# Designing a minibinder against a DUF3347 domain-containing protein from Bacteroidota

Target sequence: MKKYIITALFSLFAIASVSAQLKSDAQVSKLYQNYISIKDALASDNADKTSKAATEFIKTASAIDYKILSEGNVNTLKKDATAISNASDIAVQRETFFNLSDNMIALTKQFKISANPVFVQYCPMADGSWLSNEKKIINPYYGSSMLSCGSVKSEIK

Starting binder: EARDVIEEFLRPMRGPIRRLVLEAIKRGDLDAIYDYFFESLKRNASEEAREKFERFYRRLARAVQ

Predicted starting complex, target first:
Amino acid sequence: MKKYIITALFSLFAIASVSAQLKSDAQVSKLYQNYISIKDALASDNADKTSKAATEFIKTASAIDYKILSEGNVNTLKKDATAISNASDIAVQRETFFNLSDNMIALTKQFKISANPVFVQYCPMADGSWLSNEKKIINPYYGSSMLSCGSVKSEIK
Amino acid sequence: EARDVIEEFLRPMRGPIRRLVLEAIKRGDLDAIYDYFFESLKRNASEEAREKFERFYRRLARAVQ
């Protein structure tokens, strides 16, 4: 009788722990999807699309459970996304995107942000990093001027 | 023209590196710019990306002469 009770408690605890991690990963994964929309808009040289994508990022960040991301972490992400959303000049948006990218890369250390591989990419010309769903280099800092500038630095499985 | 090429080259760079590159352009030290990026691109970029840098650098060099 005690053996079955202890085994059942371990099984319930393991199930609850996995479920909590999957829920946490799902919320941060949505934020990552909004980040990719910002990156793609910057790569296409489109300041208006970039602003709109940053607004969606802010909405997602505001909805994340404080048990998953602290108020301080959420506020830092929202500060950068707000600056991007409010800017009409793509150069200003790109300047802020460096810090947003650094913070999103840091999140990959705590969360599985995608079911598919995610690539950390880097452009030495910009001295800037970003996350991408694909190995192909589509540079958000240079856009059409040097769209293929960069390399895959690492893969996050 | 020259300013447009310089702006296209510099504008996407992160602040600290952009300032260093601009100062090198002002003093005519284009070799310093080439040497800095060539070594980094050799380690951190494909051959295709290095070729695009070479073309961009040549445009820059012509524009600032």

All structures and binding outcomes here are computed predictions, not measurements.

## Step 1: R14Q and K52L

R14Q with K52L is predicted to impair binding. In the binder's loop, Q14 keeps its backbone hydrogen bond to target A126 but, being neutral, loses the salt bridge to target D102. L52, in helix 4, still touches target M146, so the lost charge pair is the likelier cause. The starting design remains the parent.

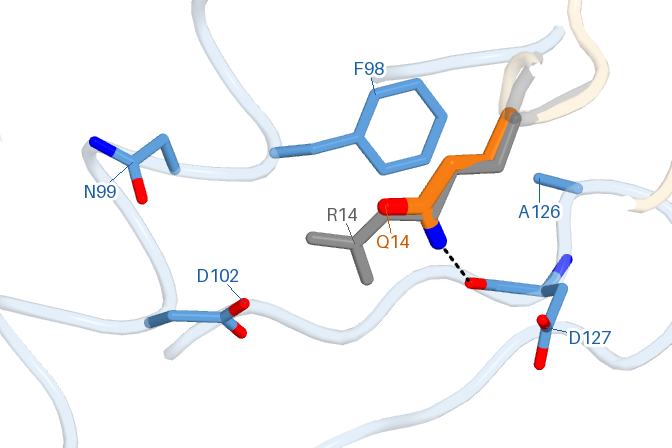
R14Q beside target F98, D102 and A126, with the old side chain gray, the new one orange and target residues blue. These views use one predicted model apiece and draw its polar contacts as dashes; the text follows the consensus of the predictions, so the two can differ.

## Step 2: M13E and E48R

M13E and E48R make the binder much less sticky in the model, and no reliable complex emerges. The parent's M13 rests against target M125, a nonpolar neighbor that probably suits glutamate poorly. E48 only grazes target S148, though its charge reversal may also matter.

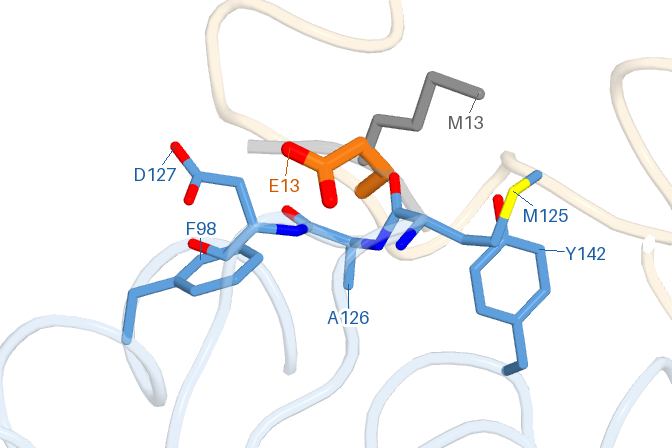
M13E overlaid on the parent's pose, near target M125 and Y142.

## Step 3: M13S and N44D

The M13S/N44D variant's predicted affinity is lower than the parent's. The small S13 touches target A126 instead of M125, and loop residue D44 loses asparagine's hydrogen bonds to target S151 and K153. Binder R11 and R18 also lose their salt bridges to target D89 and E95, suggesting a wider disturbance.

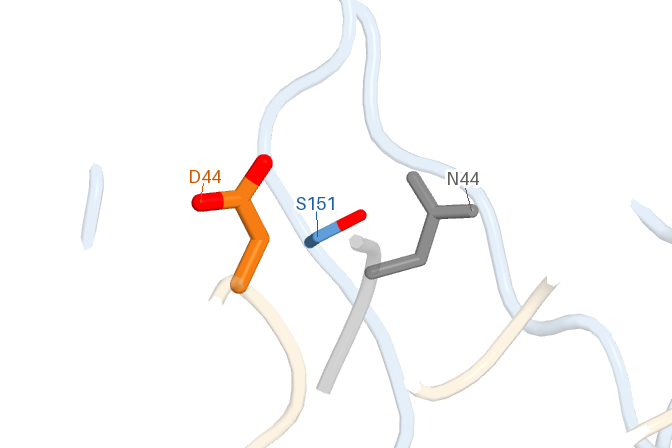
N44D near target S151, with the old binder overlaid on the new pose.

## Step 4: R14T and N44Q

Modeling R14T with N44Q suggests severely impaired binding, with no dependable pose. Threonine cannot replace arginine's salt bridge to target D102, while the longer glutamine may misplace the amide that bonds to target K153. The parent stands.

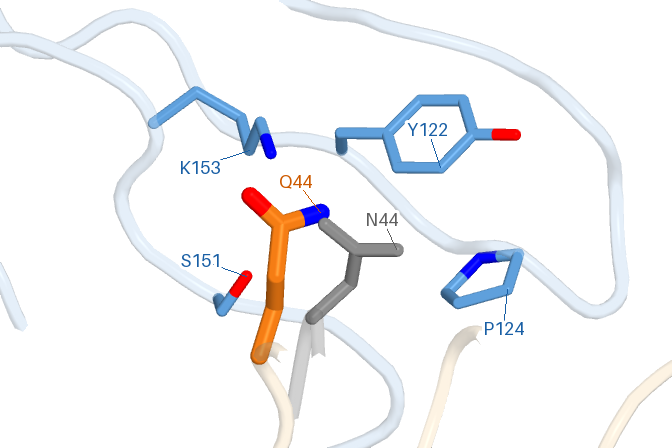
N44Q overlaid on the parent's pose, near target S151 and K153.

## Step 5: R43Q and A49P

R43Q and A49P render the binder stickier in the prediction. Q43, in helix 3, gains a hydrogen bond to target K153, which arginine's positive charge might repel. P49 lays its ring against target M146 and C149, where alanine made little contact; proline is also often tolerated near a helix's start. Either could help, and this variant becomes the parent.

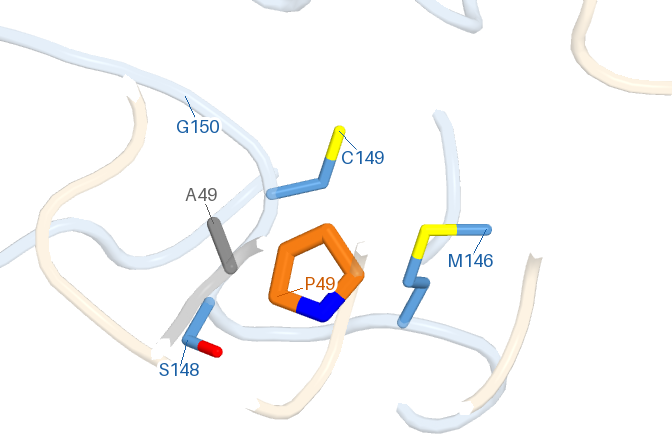
A49P beside target M146 and C149.

## Step 6: A45V and E48F

With A45V and E48F, computed affinity falls far below the parent's. Loop residue V45 gains contact with target P124 and S151, but F48 finds no stable partner. In this parent, E48 lies against target M146 and hydrogen-bonds to the backbone and side chain of target S148, bonds that a phenyl ring cannot make.

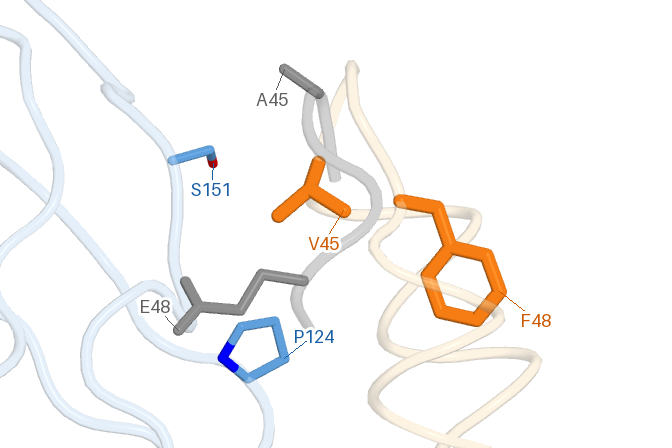
E48F and A45V with target P124 and S151, the old binder overlaid on the new pose.

## Step 7: R14M and E48W

The next modeled pair, R14M and E48W, appears to weaken binding greatly, and placement becomes uncertain. Methionine could mimic arginine's nonpolar stem against target F98, but offers no charge for target D102. Tryptophan removes the carboxylate facing target S148.

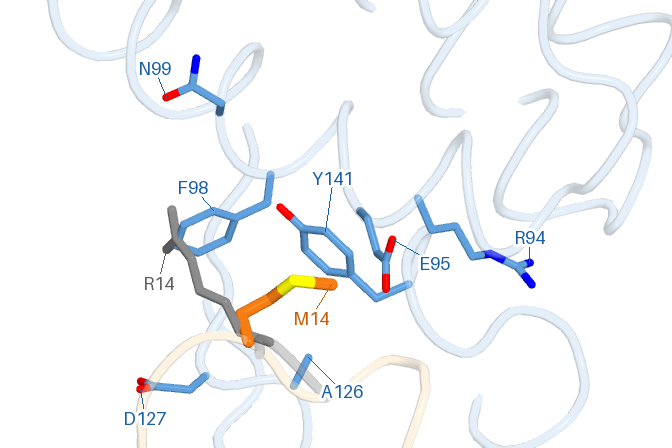
R14M near target E95, F98 and D127.

## Step 8: A2L and F9W

A2L and F9W, both in helix 1, yield a binder predicted to be stickier. Position 2 has no lasting target contact before or after. W9 keeps phenylalanine's contact with target M125 and backbone hydrogen bond to target Y142, while binder F56 replaces it against target M146. The larger ring may settle its neighbors better, though the contacts give no clear explanation. Both mutations carry forward.

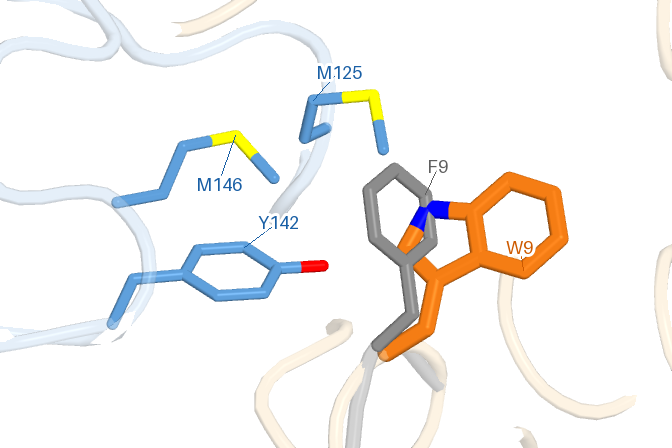
F9W among target M125, Y142 and M146.

## Step 9: W9Q and F37H

Predicted affinity for W9Q/F37H is much lower, and the model cannot settle on a complex. W9 and helix 3's F37 both press on target M125. Methionine packs well against aromatic rings, so two smaller, more polar replacements probably leave it poorly covered.

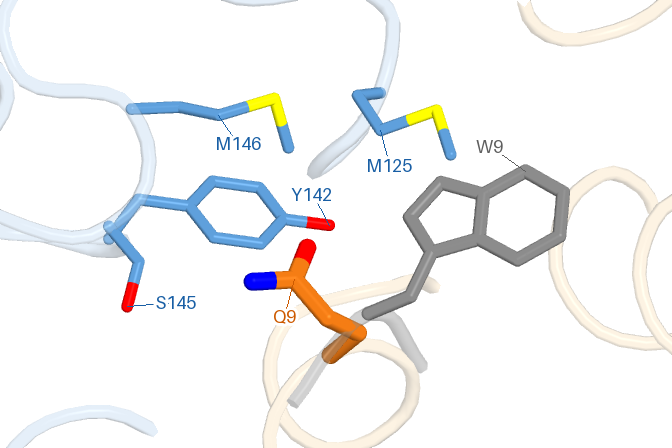
W9Q near target M125 and Y142.

## Step 10: F37V and E48H

When F37V and E48H are modeled, binding appears badly impaired, with no trustworthy pose. Valine is nonpolar but may be too short to reach target M125. Histidine can hydrogen-bond, yet may not reproduce glutamate's geometry at target S148.

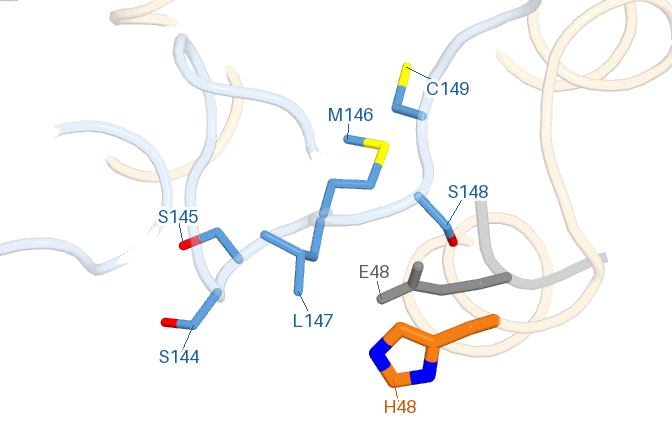
E48H near target M146 and S148.

## Step 11: R14M and E48V

R14M and E48V leave the binder far less sticky by prediction, again without a reliable placement. As in step 7, the side chains that bond to target D102 and S148 disappear together, so neither loss can be weighed alone. The step 8 design remains the parent.

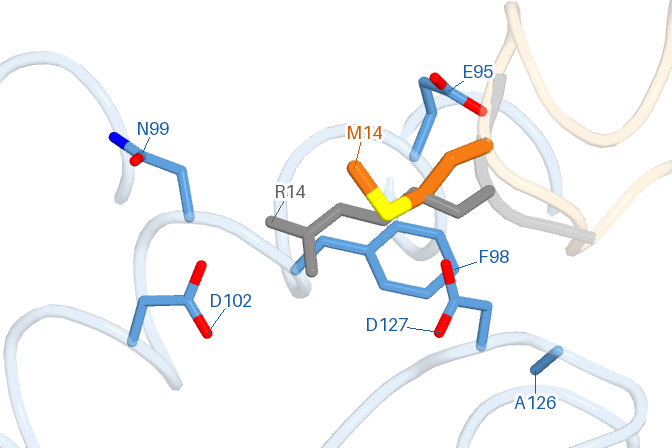
R14M overlaid on the parent's pose, near target F98 and D102.

## Step 12: A32G and S40I

The A32G/S40I variant has higher computed affinity than the parent. Both sites are in helix 3, but only position 40 consistently touches the target, at P124. Isoleucine offers that ring more nonpolar surface than serine does, a plausible source of the gain. Binder W9 also picks up packing with target Y142. This is the new parent.

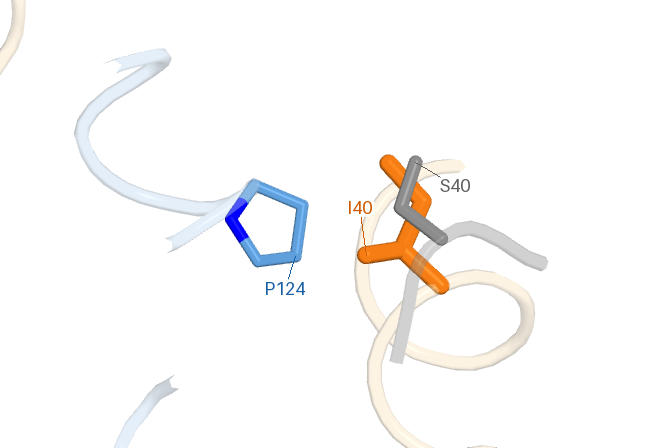
S40I beside target P124.

## Step 13: L41I and N44V

L41I with N44V is modeled as enhancing binding. I41 keeps leucine's contact with target M125. V44 trades hydrogen bonds to the backbone of target S148 and G150 for packing against target P124. Together with binder I40, it may cover that proline well enough to repay the lost bonds. Both mutations are kept.

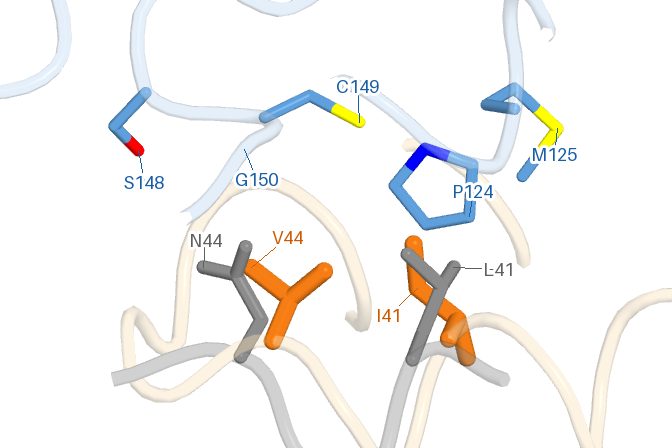
N44V and L41I near target P124, M125 and G150.

## Step 14: W9F and M13S

W9F and M13S make the binder much less sticky in the model. F9 still touches target M125 and gains M146, but stops packing against Y142. S13 hydrogen-bonds to target Y142 and the M125 backbone in place of methionine's packing. Binder F53 also loses contact with M125, so the new bonds seemingly cannot replace the nonpolar cover.

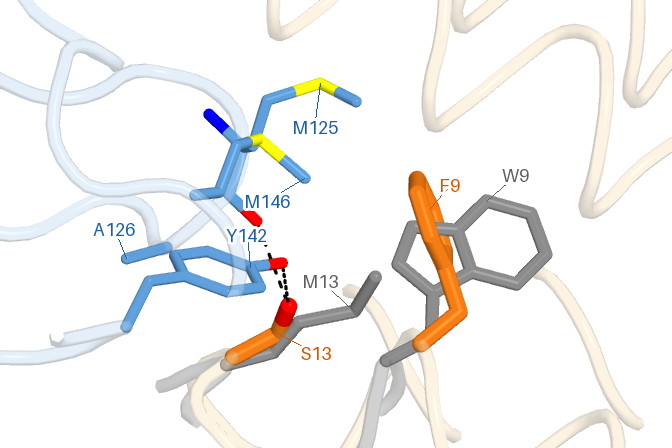
M13S and W9F around target M125 and Y142.

## Step 15: R18K and P49Q

For R18K/P49Q, expected affinity is far below the parent's. K18, in helix 2, stays positive but loses the salt bridge to target E95, perhaps because lysine is shorter. Q49 hydrogen-bonds to the target S148 backbone but gives up proline's packing on M146, S148 and C149. Either loss could contribute.

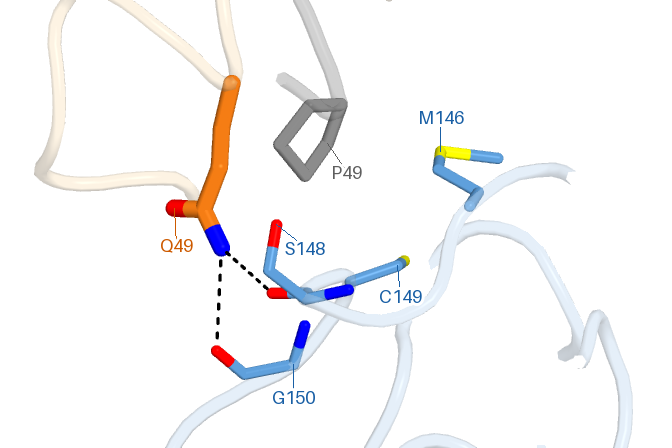
P49Q beside target M146, S148 and C149.

## Step 16: P12F and V44S

Modeled together, P12F and V44S appear to damage binding severely, leaving no credible pose. The parent's P12 sits against target Y142 and restrains the binder's loop; phenylalanine may crowd the site or loosen that loop. Serine offers target P124 less nonpolar surface than valine.

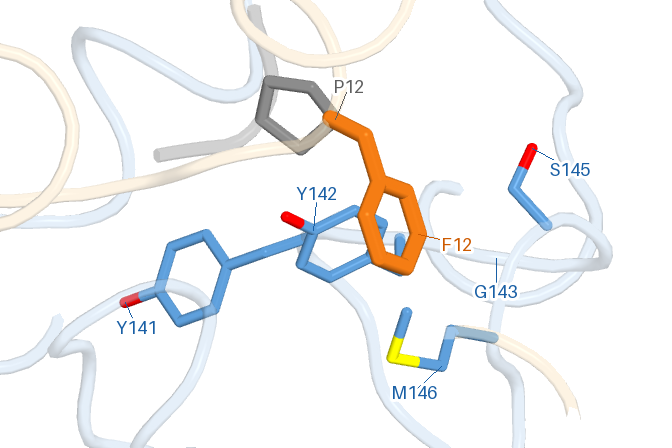
P12F overlaid on the parent's pose, near target Y141 and Y142.

## Step 17: I17V and V44E

I17V and V44E render the binder less sticky by prediction. The smaller V17, in helix 2, still touches target D127. E44 keeps contact with target P124 and adds a hydrogen bond to the G150 backbone, while binder R14 gains a salt bridge to D127. These contacts do not explain the decline; partly burying glutamate's charge is one possible cost.

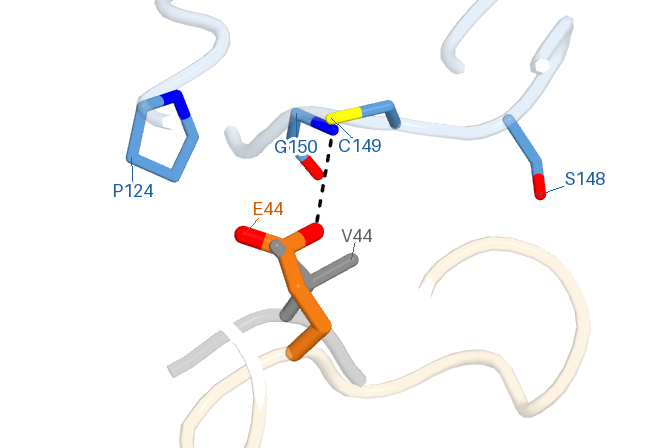
V44E near target P124 and G150.

## Step 18: F37P and F56Y

The F37P/F56Y variant's computed affinity is much lower, and its pose is unresolved. Proline removes an aromatic partner of target M125 and may distort helix 3. In helix 4, tyrosine adds a hydroxyl to the ring that meets target M146, with an effect that cannot be separated here.

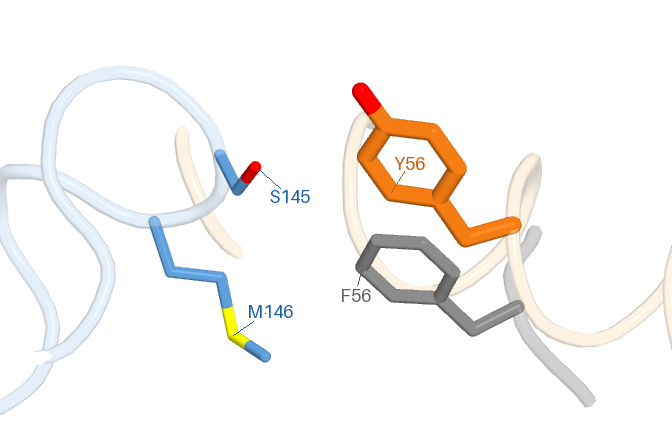
F56Y near target S145 and M146.

## Step 19: M13R and K52L

M13R with K52L is predicted to impair binding greatly, and no convincing complex forms. Arginine brings a charge to the nonpolar contact with target M125. In this parent, K52 both touches target M146 and hydrogen-bonds to the backbone of S144 and S145; leucine's side chain could supply only the packing.

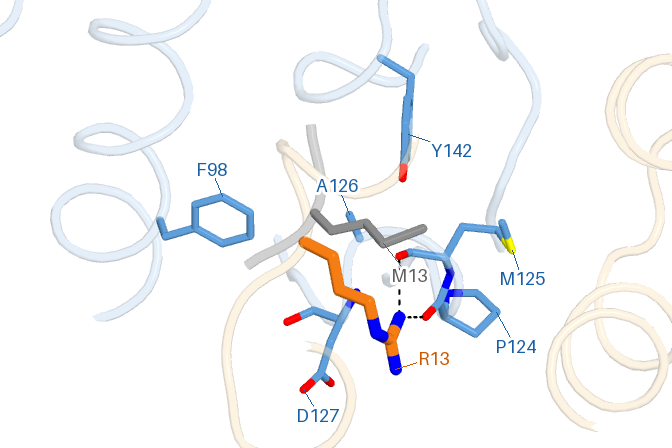
M13R near target M125 and Y142.

## The resulting design

The best design comes from step 13 and carries A2L, F9W, A32G, S40I, L41I, R43Q, N44V and A49P. It is predicted to bind far better than the start, with a confidently modeled interface.

Final binder: ELRDVIEEWLRPMRGPIRRLVLEAIKRGDLDGIYDYFFEIIKQVASEEPREKFERFYRRLARAVQ

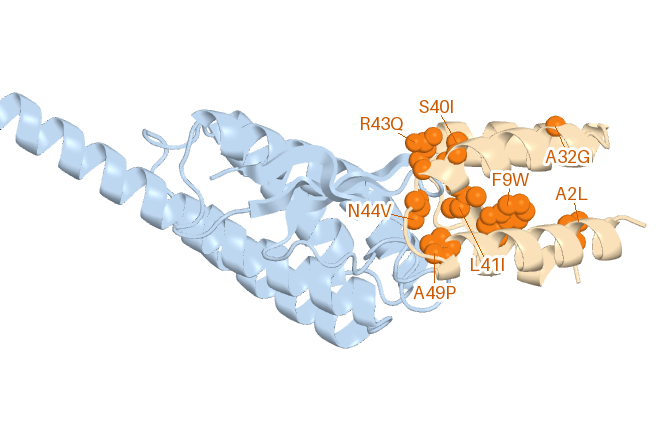
The whole final complex, with the target pale blue, the binder pale orange and side chains that differ from the start as orange spheres.

## What this target wants

The predictions favor nonpolar cover over the target's loops. Target M125 is surrounded by binder W9, M13, F37, I41 and F53, a mix of aromatic and aliphatic side chains. Target P124 takes the branched I40 and V44, target Y142 meets W9 and P12, and target M146 meets P49 and F56.

Around this cover, the models favor specific polar partners: binder R11, R14 and R18 for target D89, D102 and E95, binder E48 for target S148, and binder K52 for the target backbone at S144 and S145.

They argue against polar or charged residues at binder position 13, losing the phenyl ring at 37, replacing R14 or E48, and trading snug packing for an extra hydrogen bond. Since every step changes two residues, these single-position preferences remain inferences.